Client: The target is pancreas/duodenum homeobox protein 1, from Thermodesulfobacteriota.

Target sequence: MSNYHTVFNKELLLSVFPPERTDEFFEALFGGAEEGAYDIELSFVQGSEDQLEFSLDLLQRQGKCLVCSLTYGLPQVFSRHPIININKMVKELLLAVNKDSSTAKWKLNNTQEISKQKHSIPLIVTF

Starting minibinder sequence: SRAEFEGNAVLYAEIVETFVKYNPHPEAERIYQALKRRVEGGEPVSLEEYQAIMRELLRIFQAQ

Here is the predicted structure of the unmutated complex.
């Protein structure tokens, strides 16, 4: 079993989902990146022989209101969004552990409030 | 990709439906139903129109 925490370090996760993707998402959604209330950050939670769990963390921007920002519908929106592009993310993550994404499945679970400043959208990858 | 998003009226309606479902409000529902009728009728919806709809929904939800 690979050491998943060593592989899914911050540098790799930022390369898979860079901060610029968040700005592109808000430009598409509202017409301006500055309209967005949160940053989106990919993090790794845990893994097993046949499953990996990541999180899309929604981190409140300075002077914005995360709880006002409609995060509970985001799993459905992200799942089909060509800018977020979960399929591409999963392909890149599985490549990092030498797995073929063609037989893998993924899902986004419901948004969870971690704090007023942080919400989490779990990404479950099964292979 | 950005190209797949531009002009994608069906996706715009799906996104608006999702946000209205999670944030019920009579005016937001009316906005969604009007957009839905346009899309079902095959009418184009520009990216700019979609963005204006989303900004209006955000204003409605933030005023609650």
């Amino acid at each position: 079993m690979s050491n998943y925490h060593t592989v899914f370090n911050k540098e790799l996760l930022l390369s898979v989902f860079p901060p610029e993707r968040t700005d592109e998402f808000f430009e598409a959604l509202f017409g301006g990146a500055e309209e967005g209330a949160y940053d989106i950050e990919l993090s790794f939670v845990q893994g097993s022989e046949d499953q990996l769990e990541f999180s899309l963390d929604l981190l409140q921007r300075q002077g914005k209101c995360l709880v006002c920002s409609l995060t509970y519908g985001l799993p459905q929106v992200f799942s089909r969004h060509p800018i977020i592009n979960i399929n591409k993310m999963v392909k890149e993550l599985l490549l990092a552990v030498n797995k073929d994404s063609s037989t893998a499945k993924w899902k986004l679970n419901n948004t969870q409030e971690i704090s007023k400043q942080k919400h989490s959208i779990p990404l479950i990858v099964t292979f | 990709s950005r190209a797949e998003f531009e002009g994608n009226a069906v996706l715009y309606a799906e996104i608006v439906e999702t946000f209205v479902k999670y944030n019920p409000h009579p005016e937001a529902e009316r906005i969604y139903q009007a957009l839905k009728r346009r899309v079902e009728g095959g009418e184009p919806v520009s990216l700019e129109e979609y963005q204006a709809i989303m900004r209006e929904l955000l204003r409605i939800f933030q005023a609650q």

Consultant: Every structure and binding outcome here comes from computation, with nothing measured.

Client: What does Leu47Tyr/Arg55Met, in the binder's helix 3, do?

Consultant: Predicted affinity is much lower than for the starting design. Tyr47 gains hydrogen bonds to the target backbone at Glu27 and Ala28. However, Met55 cannot make arginine's bond to the backbone of target Phe30, and binder Gln51 loses its own to Ala28. Those losses may outweigh the gain.

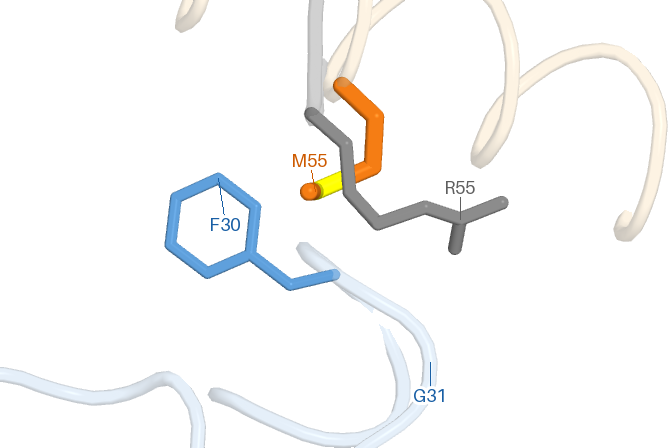
Arg55Met beside target Phe30 and Gly31, with the old side chain gray, the new one orange and target residues blue. These views use one predicted model apiece and draw its polar contacts as dashes; the text follows the consensus of the predictions, so the two can differ.

Client: How about Ile15Val/Gln62Met, in helices 1 and 3?

Consultant: Predicted affinity is about the same. The smaller Val15 still reaches target Val77, while Met62 rests against target Cys68, which glutamine only grazes. The starting design remains the running best.

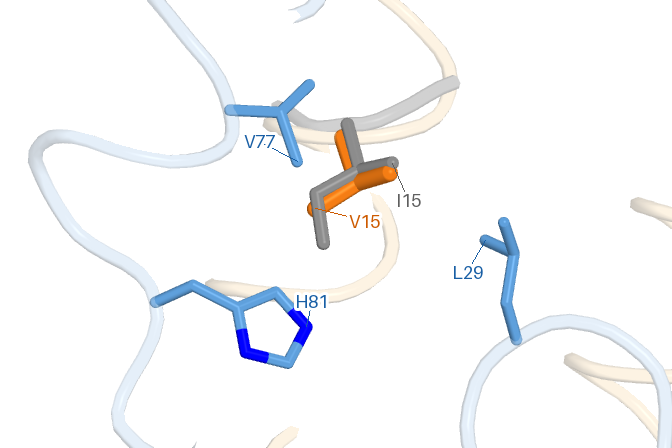
Ile15Val with target Leu29, Val77 and His81.

Client: And Leu11Pro/Phe19Trp, both in helix 1?

Consultant: This candidate has lower predicted affinity. Pro11 gives up leucine's contact with target Pro82, and Trp19 trades target Leu74 and Val77 for Leu29 and Phe30. Binder Ser1 and Glu4 also let go of Pro82. Proline may distort the helix, or the larger ring may shift the fit.

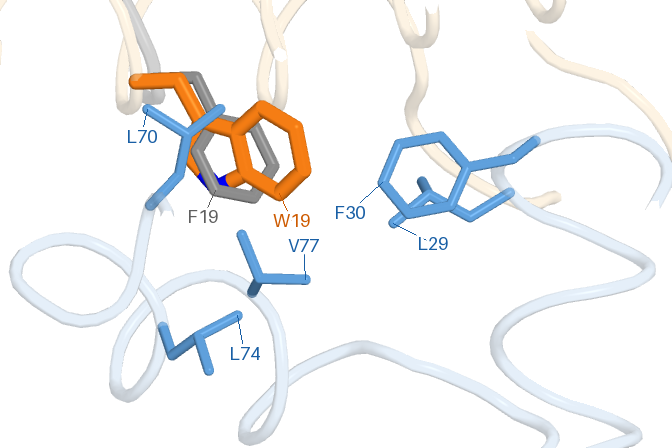
Phe19Trp among target Leu29, Phe30, Leu70, Leu74 and Val77.

Client: What happens with Tyr22Phe/Arg55Lys?

Consultant: There is no real change in predicted affinity. In helix 1, Phe22 loses the hydrogen bond to target Gln76 but still lies against Tyr72 and Gly73, suggesting that the ring matters more than the hydroxyl. Lys55 preserves the bond to the target's Phe30 backbone.

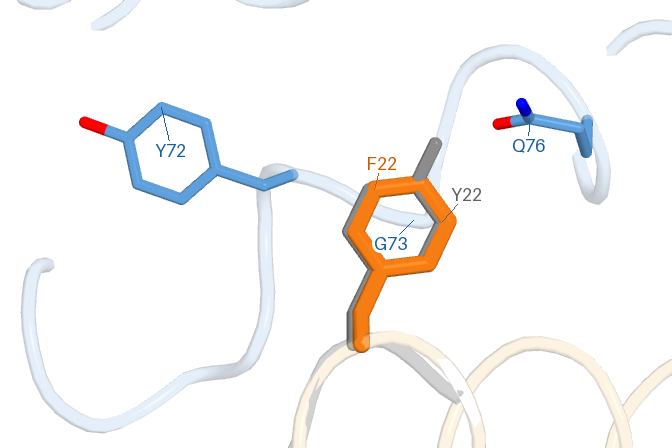
Tyr22Phe near target Tyr72, Gly73 and Gln76.

Client: What about Arg55Pro alone?

Consultant: Predicted affinity falls far below that of the running best. Proline still touches target Phe30 but cannot donate a hydrogen bond to its backbone. It also fits poorly within a helix, so both effects could contribute.

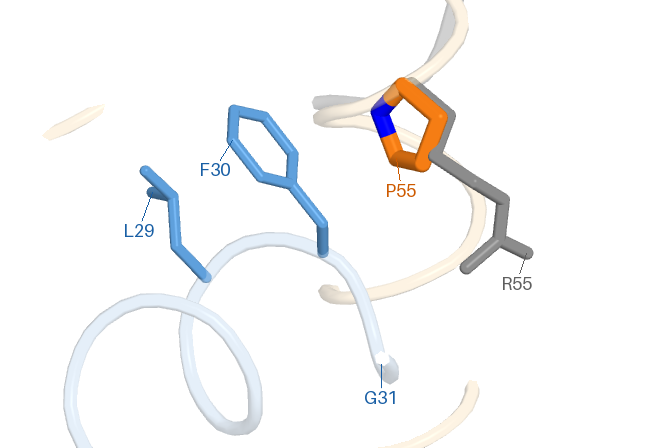
Arg55Pro beside target Leu29, Phe30 and Gly31.

Client: How does Gln51Asn, in helix 3, fare?

Consultant: Predicted affinity is higher, making this the running best. Glutamine bonds to the target backbone at Glu27 and Ala28, whereas asparagine bonds at Ala28 and Leu29, still touching Phe30 and Gly31. The shorter side chain probably fits this helix end more comfortably.

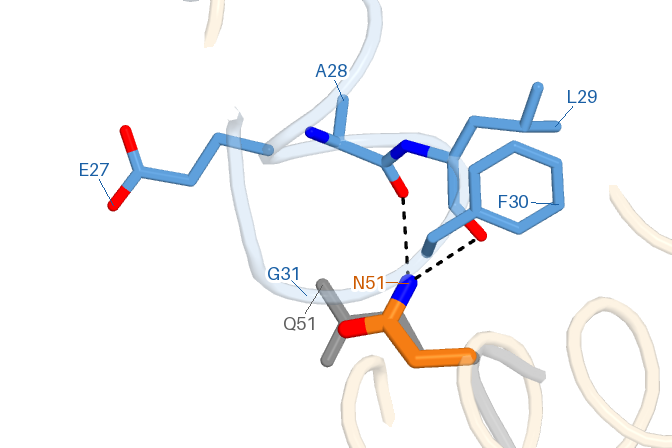
Gln51Asn with the target stretch from Glu27 to Gly31.

Client: With Asn51 in place, what does Leu47Met/Tyr50Phe do?

Consultant: It gives higher predicted affinity, and both helix 3 mutations carry forward. Flexible Met47 settles against target Ala28, which leucine only brushes. Phe50 keeps the contact with target Leu29 while shedding a hydroxyl. A more nonpolar surface plausibly suits these residues, though either mutation could be responsible.

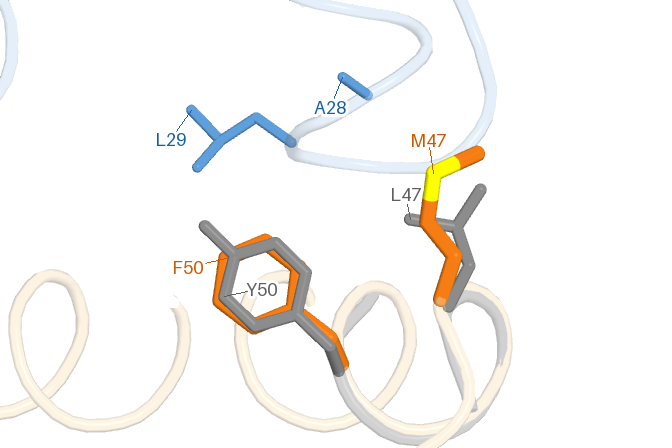
Leu47Met/Tyr50Phe facing target Ala28 and Leu29.

Client: And Leu11Phe/Gln62Met?

Consultant: Predicted affinity is much lower. Phe11 meets target Arg80 instead of Pro82, while Met62 again leans on target Cys68. Since Met62 is tolerated in the earlier pairing, the bulky ring at position 11 is the likelier cause.

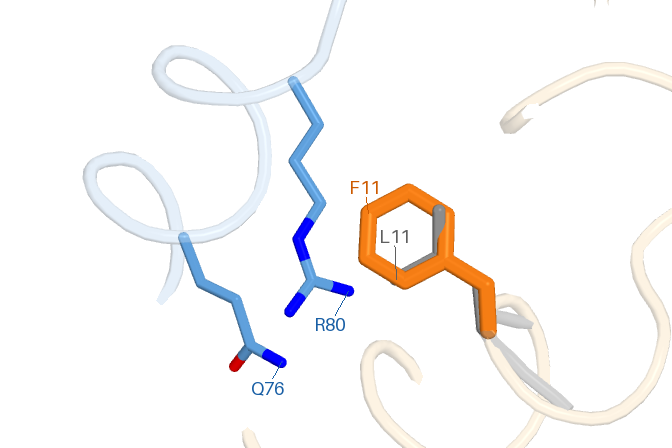
Leu11Phe near target Gln76 and Arg80, with the old binder overlaid on the new pose.

Client: What comes of Glu4Arg/Leu11Lys, in the opening loop and helix 1?

Consultant: The candidate is far lower in predicted affinity. Both positions lose target Pro82: Arg4 finds no lasting partner, and Lys11 forms a salt bridge with target Glu24 as the binder docks differently. The new charge pair seems a poor substitute for the original packing.

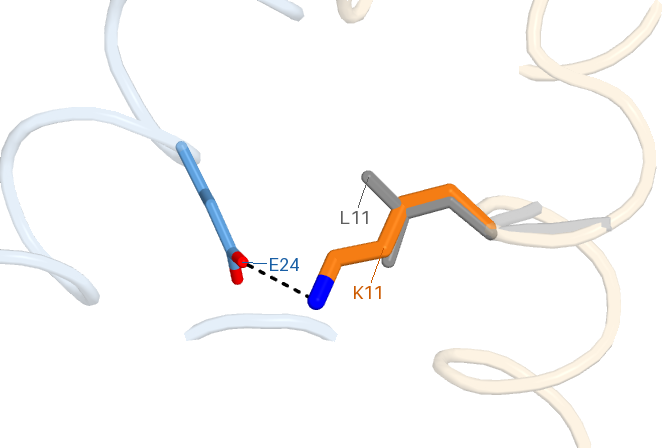
Leu11Lys and target Glu24, with the old binder superimposed on the new pose.

Client: How about Phe50Asn/Leu58Tyr, in helix 3?

Consultant: Much lower predicted affinity results. Small, polar Asn50 hardly reaches target Leu29, which the phenylalanine ring covers. Tyr58 touches target Phe30, Ser69 and Leu70, but may be too bulky there. The two effects cannot be separated.

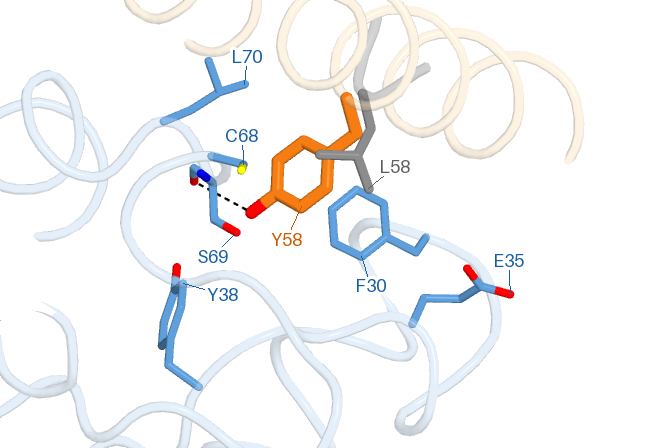
Leu58Tyr among target Phe30, Glu35, Tyr38, Cys68, Ser69 and Leu70.

Client: And Phe19His/Arg55Ala?

Consultant: Predicted affinity is far lower, and the complex is too uncertain to assign new contacts. Histidine puts a polar ring where phenylalanine meets target Leu70, Leu74 and Val77, while alanine has no side-chain donor for the target's Phe30 backbone. Either could undermine the interface.

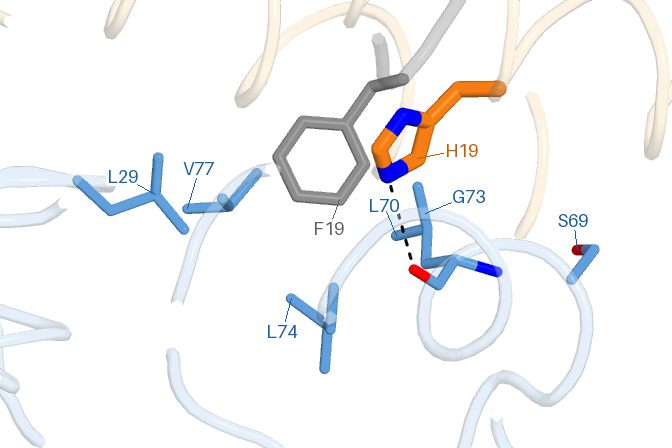
Phe19His with target Leu29, Ser69, Leu70, Gly73, Leu74 and Val77.

Client: What does Asn51Thr/Phe61Tyr, in helix 3, do?

Consultant: It leaves predicted affinity roughly level, so the running best stays. Thr51 loses asparagine's bonds to the target backbone but nestles against Leu29, Phe30 and Gly31. Tyr61 retains contact with target Leu70, and binder Tyr22 loses its bond to target Gln76. A compact fit at position 51 may count as much as hydrogen bonding.

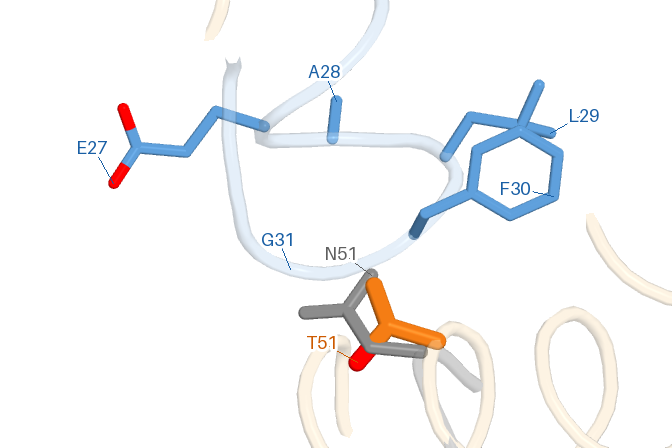
Asn51Thr alongside target residues Glu27 through Gly31.

Client: What about Thr18Ile/Asn23Ile, in helix 1 and the following loop?

Consultant: Predicted affinity is higher, and this becomes the running best. Ile18 keeps threonine's contacts with target Gly73, Gln76 and Val77 and adds Arg80. Ile23 sits against target Leu70, which asparagine now only skims. Binder Leu11 also reaches Arg80, Phe19 gains Gly73, and Tyr22 switches its bond from Gln76 to the target's Tyr72 backbone. Together, the isoleucines probably extend the hydrophobic face.

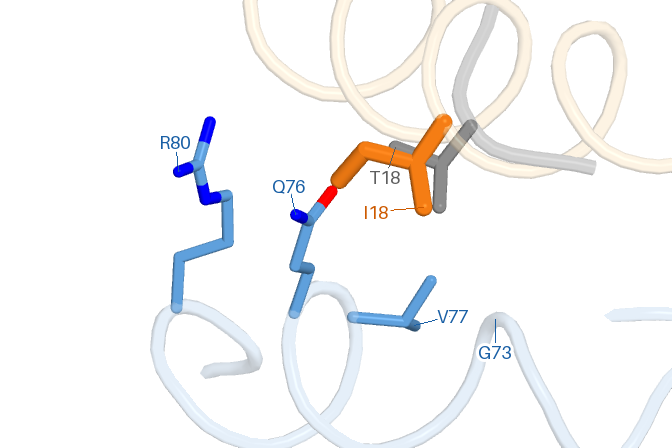
Thr18Ile with target Gly73, Gln76, Val77 and Arg80.

Client: On that background, how does Phe50Ile/Leu58Met fare?

Consultant: It comes out much lower in predicted affinity. Ile50 scarcely meets target Leu29, and Met58 keeps target Phe30 and Leu70 but loses Ser69. Binder Tyr22 also drops its backbone bond to target Tyr72. Shape and reach appear to matter, since both replacements are still hydrophobic.

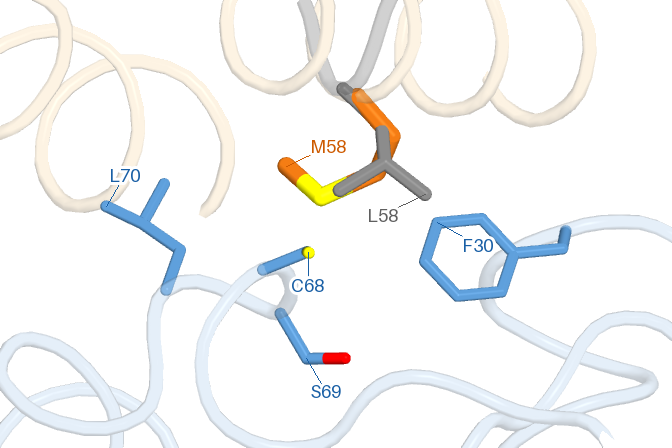
Leu58Met near target Phe30, Cys68, Ser69 and Leu70.

Client: And Tyr22Asn/Phe50Leu?

Consultant: Again, predicted affinity is far lower. Asn22 only brushes target Tyr72 and Gly73, losing tyrosine's backbone bond, and Leu50 no longer holds target Leu29. Binder Tyr12 picks up Leu29, but Leu11 and Ile18 lose target Arg80. Removing both rings seems to loosen the fit.

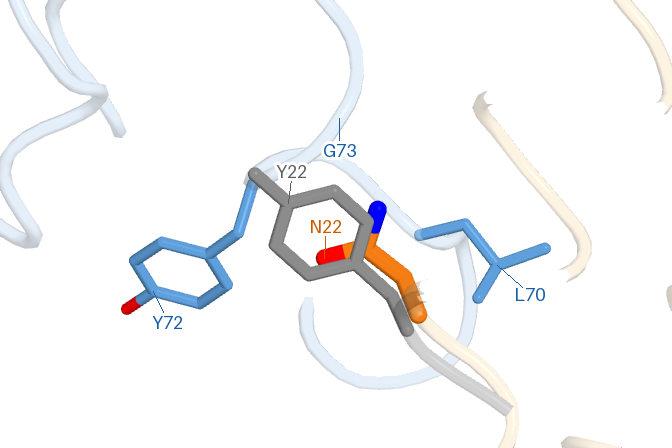
Tyr22Asn beside target Leu70, Tyr72 and Gly73.

Client: What happens with Ile18Thr/Phe61Trp?

Consultant: The pair gives much lower predicted affinity. Trp61 adds a hydrogen bond to the backbone of target Cys68, but Thr18 loses target Arg80. Binder Leu11, Phe19 and Leu58 also shed contacts. This fits a useful role for Ile18, although tryptophan's bulk could be to blame too.

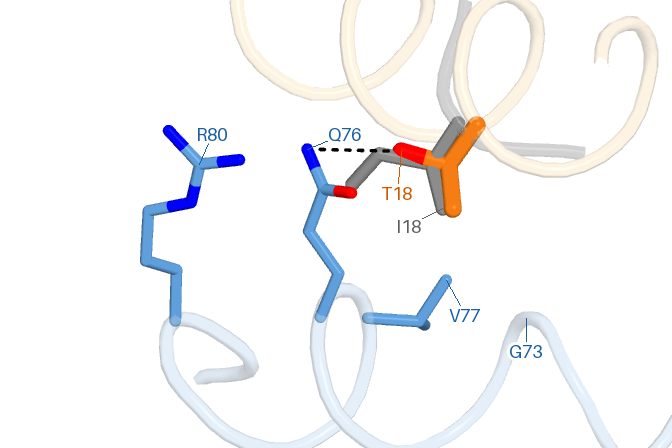
Ile18Thr with target Gly73, Gln76, Val77 and Arg80.

Client: How about Arg55Trp alone?

Consultant: Predicted affinity is essentially unchanged, so arginine stays. Tryptophan, whose ring carries an NH donor, keeps the bond to the target's Phe30 backbone and also touches Glu35, while binder Asn51 loses target Gly31. Positive charge therefore looks dispensable here.

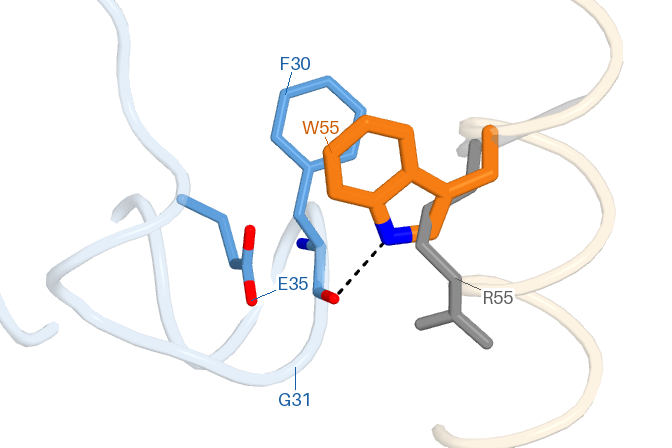
Arg55Trp near target Phe30, Gly31 and Glu35.

Client: And Phe19Ala/Leu58Phe?

Consultant: Predicted affinity is much lower, with no reliable binding arrangement. Alanine removes the ring that meets target Leu70, Gly73, Leu74 and Val77, probably leaving a gap. Phe58 may also crowd the space leucine fills by target Phe30, Ser69 and Leu70.

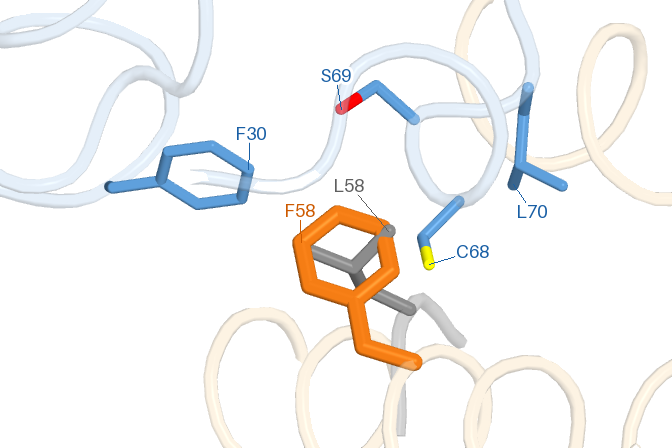
Leu58Phe with target Phe30, Cys68, Ser69 and Leu70.

Client: Which design is best overall?

Consultant: The one carrying Thr18Ile/Asn23Ile/Leu47Met/Tyr50Phe/Gln51Asn. Its predicted affinity is far higher than the starting design's, and its interface is modelled with confidence.

Final sequence: SRAEFEGNAVLYAEIVEIFVKYIPHPEAERIYQALKRRVEGGEPVSMEEFNAIMRELLRIFQAQ

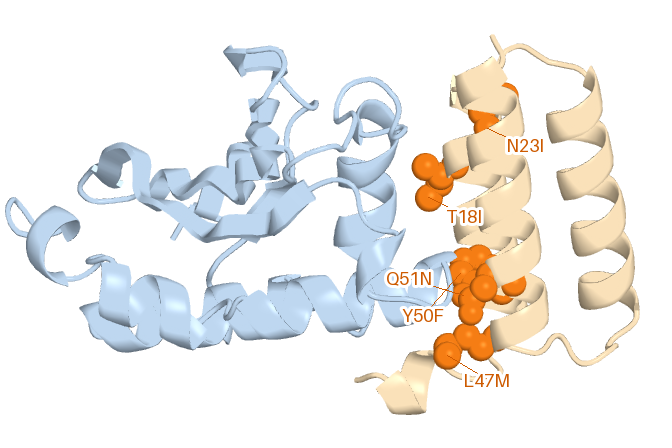
The final complex, with the target pale blue, the binder pale orange and side chains that differ from the start as orange spheres.

Client: What does this target want from a binder?

Consultant: The predictions favor a closely fitted hydrophobic face, though paired mutations leave many individual preferences tentative. In and around binder helix 1, that means Leu11 by target Pro82, Ile18 reaching Arg80, Phe19 against Leu70, Leu74 and Val77, an aromatic ring at 22 over Tyr72 and Gly73, and Ile23 beside Leu70.

In helix 3, they favor Met47 at target Ala28, Phe50 at Leu29, and Met54 and Leu58 at Phe30, with Phe61 by Leu70. Position 51 suits a compact residue, such as asparagine bonding to the target backbone. Position 55 suits a long donor for the target's Phe30 backbone: arginine, lysine or tryptophan.

They disfavor proline in these helices, replacing Leu11, Phe19 or Leu58, and losing the ring at 22 or 50. An added hydrogen bond or salt bridge does not rescue predicted affinity in the candidates that lose packing elsewhere.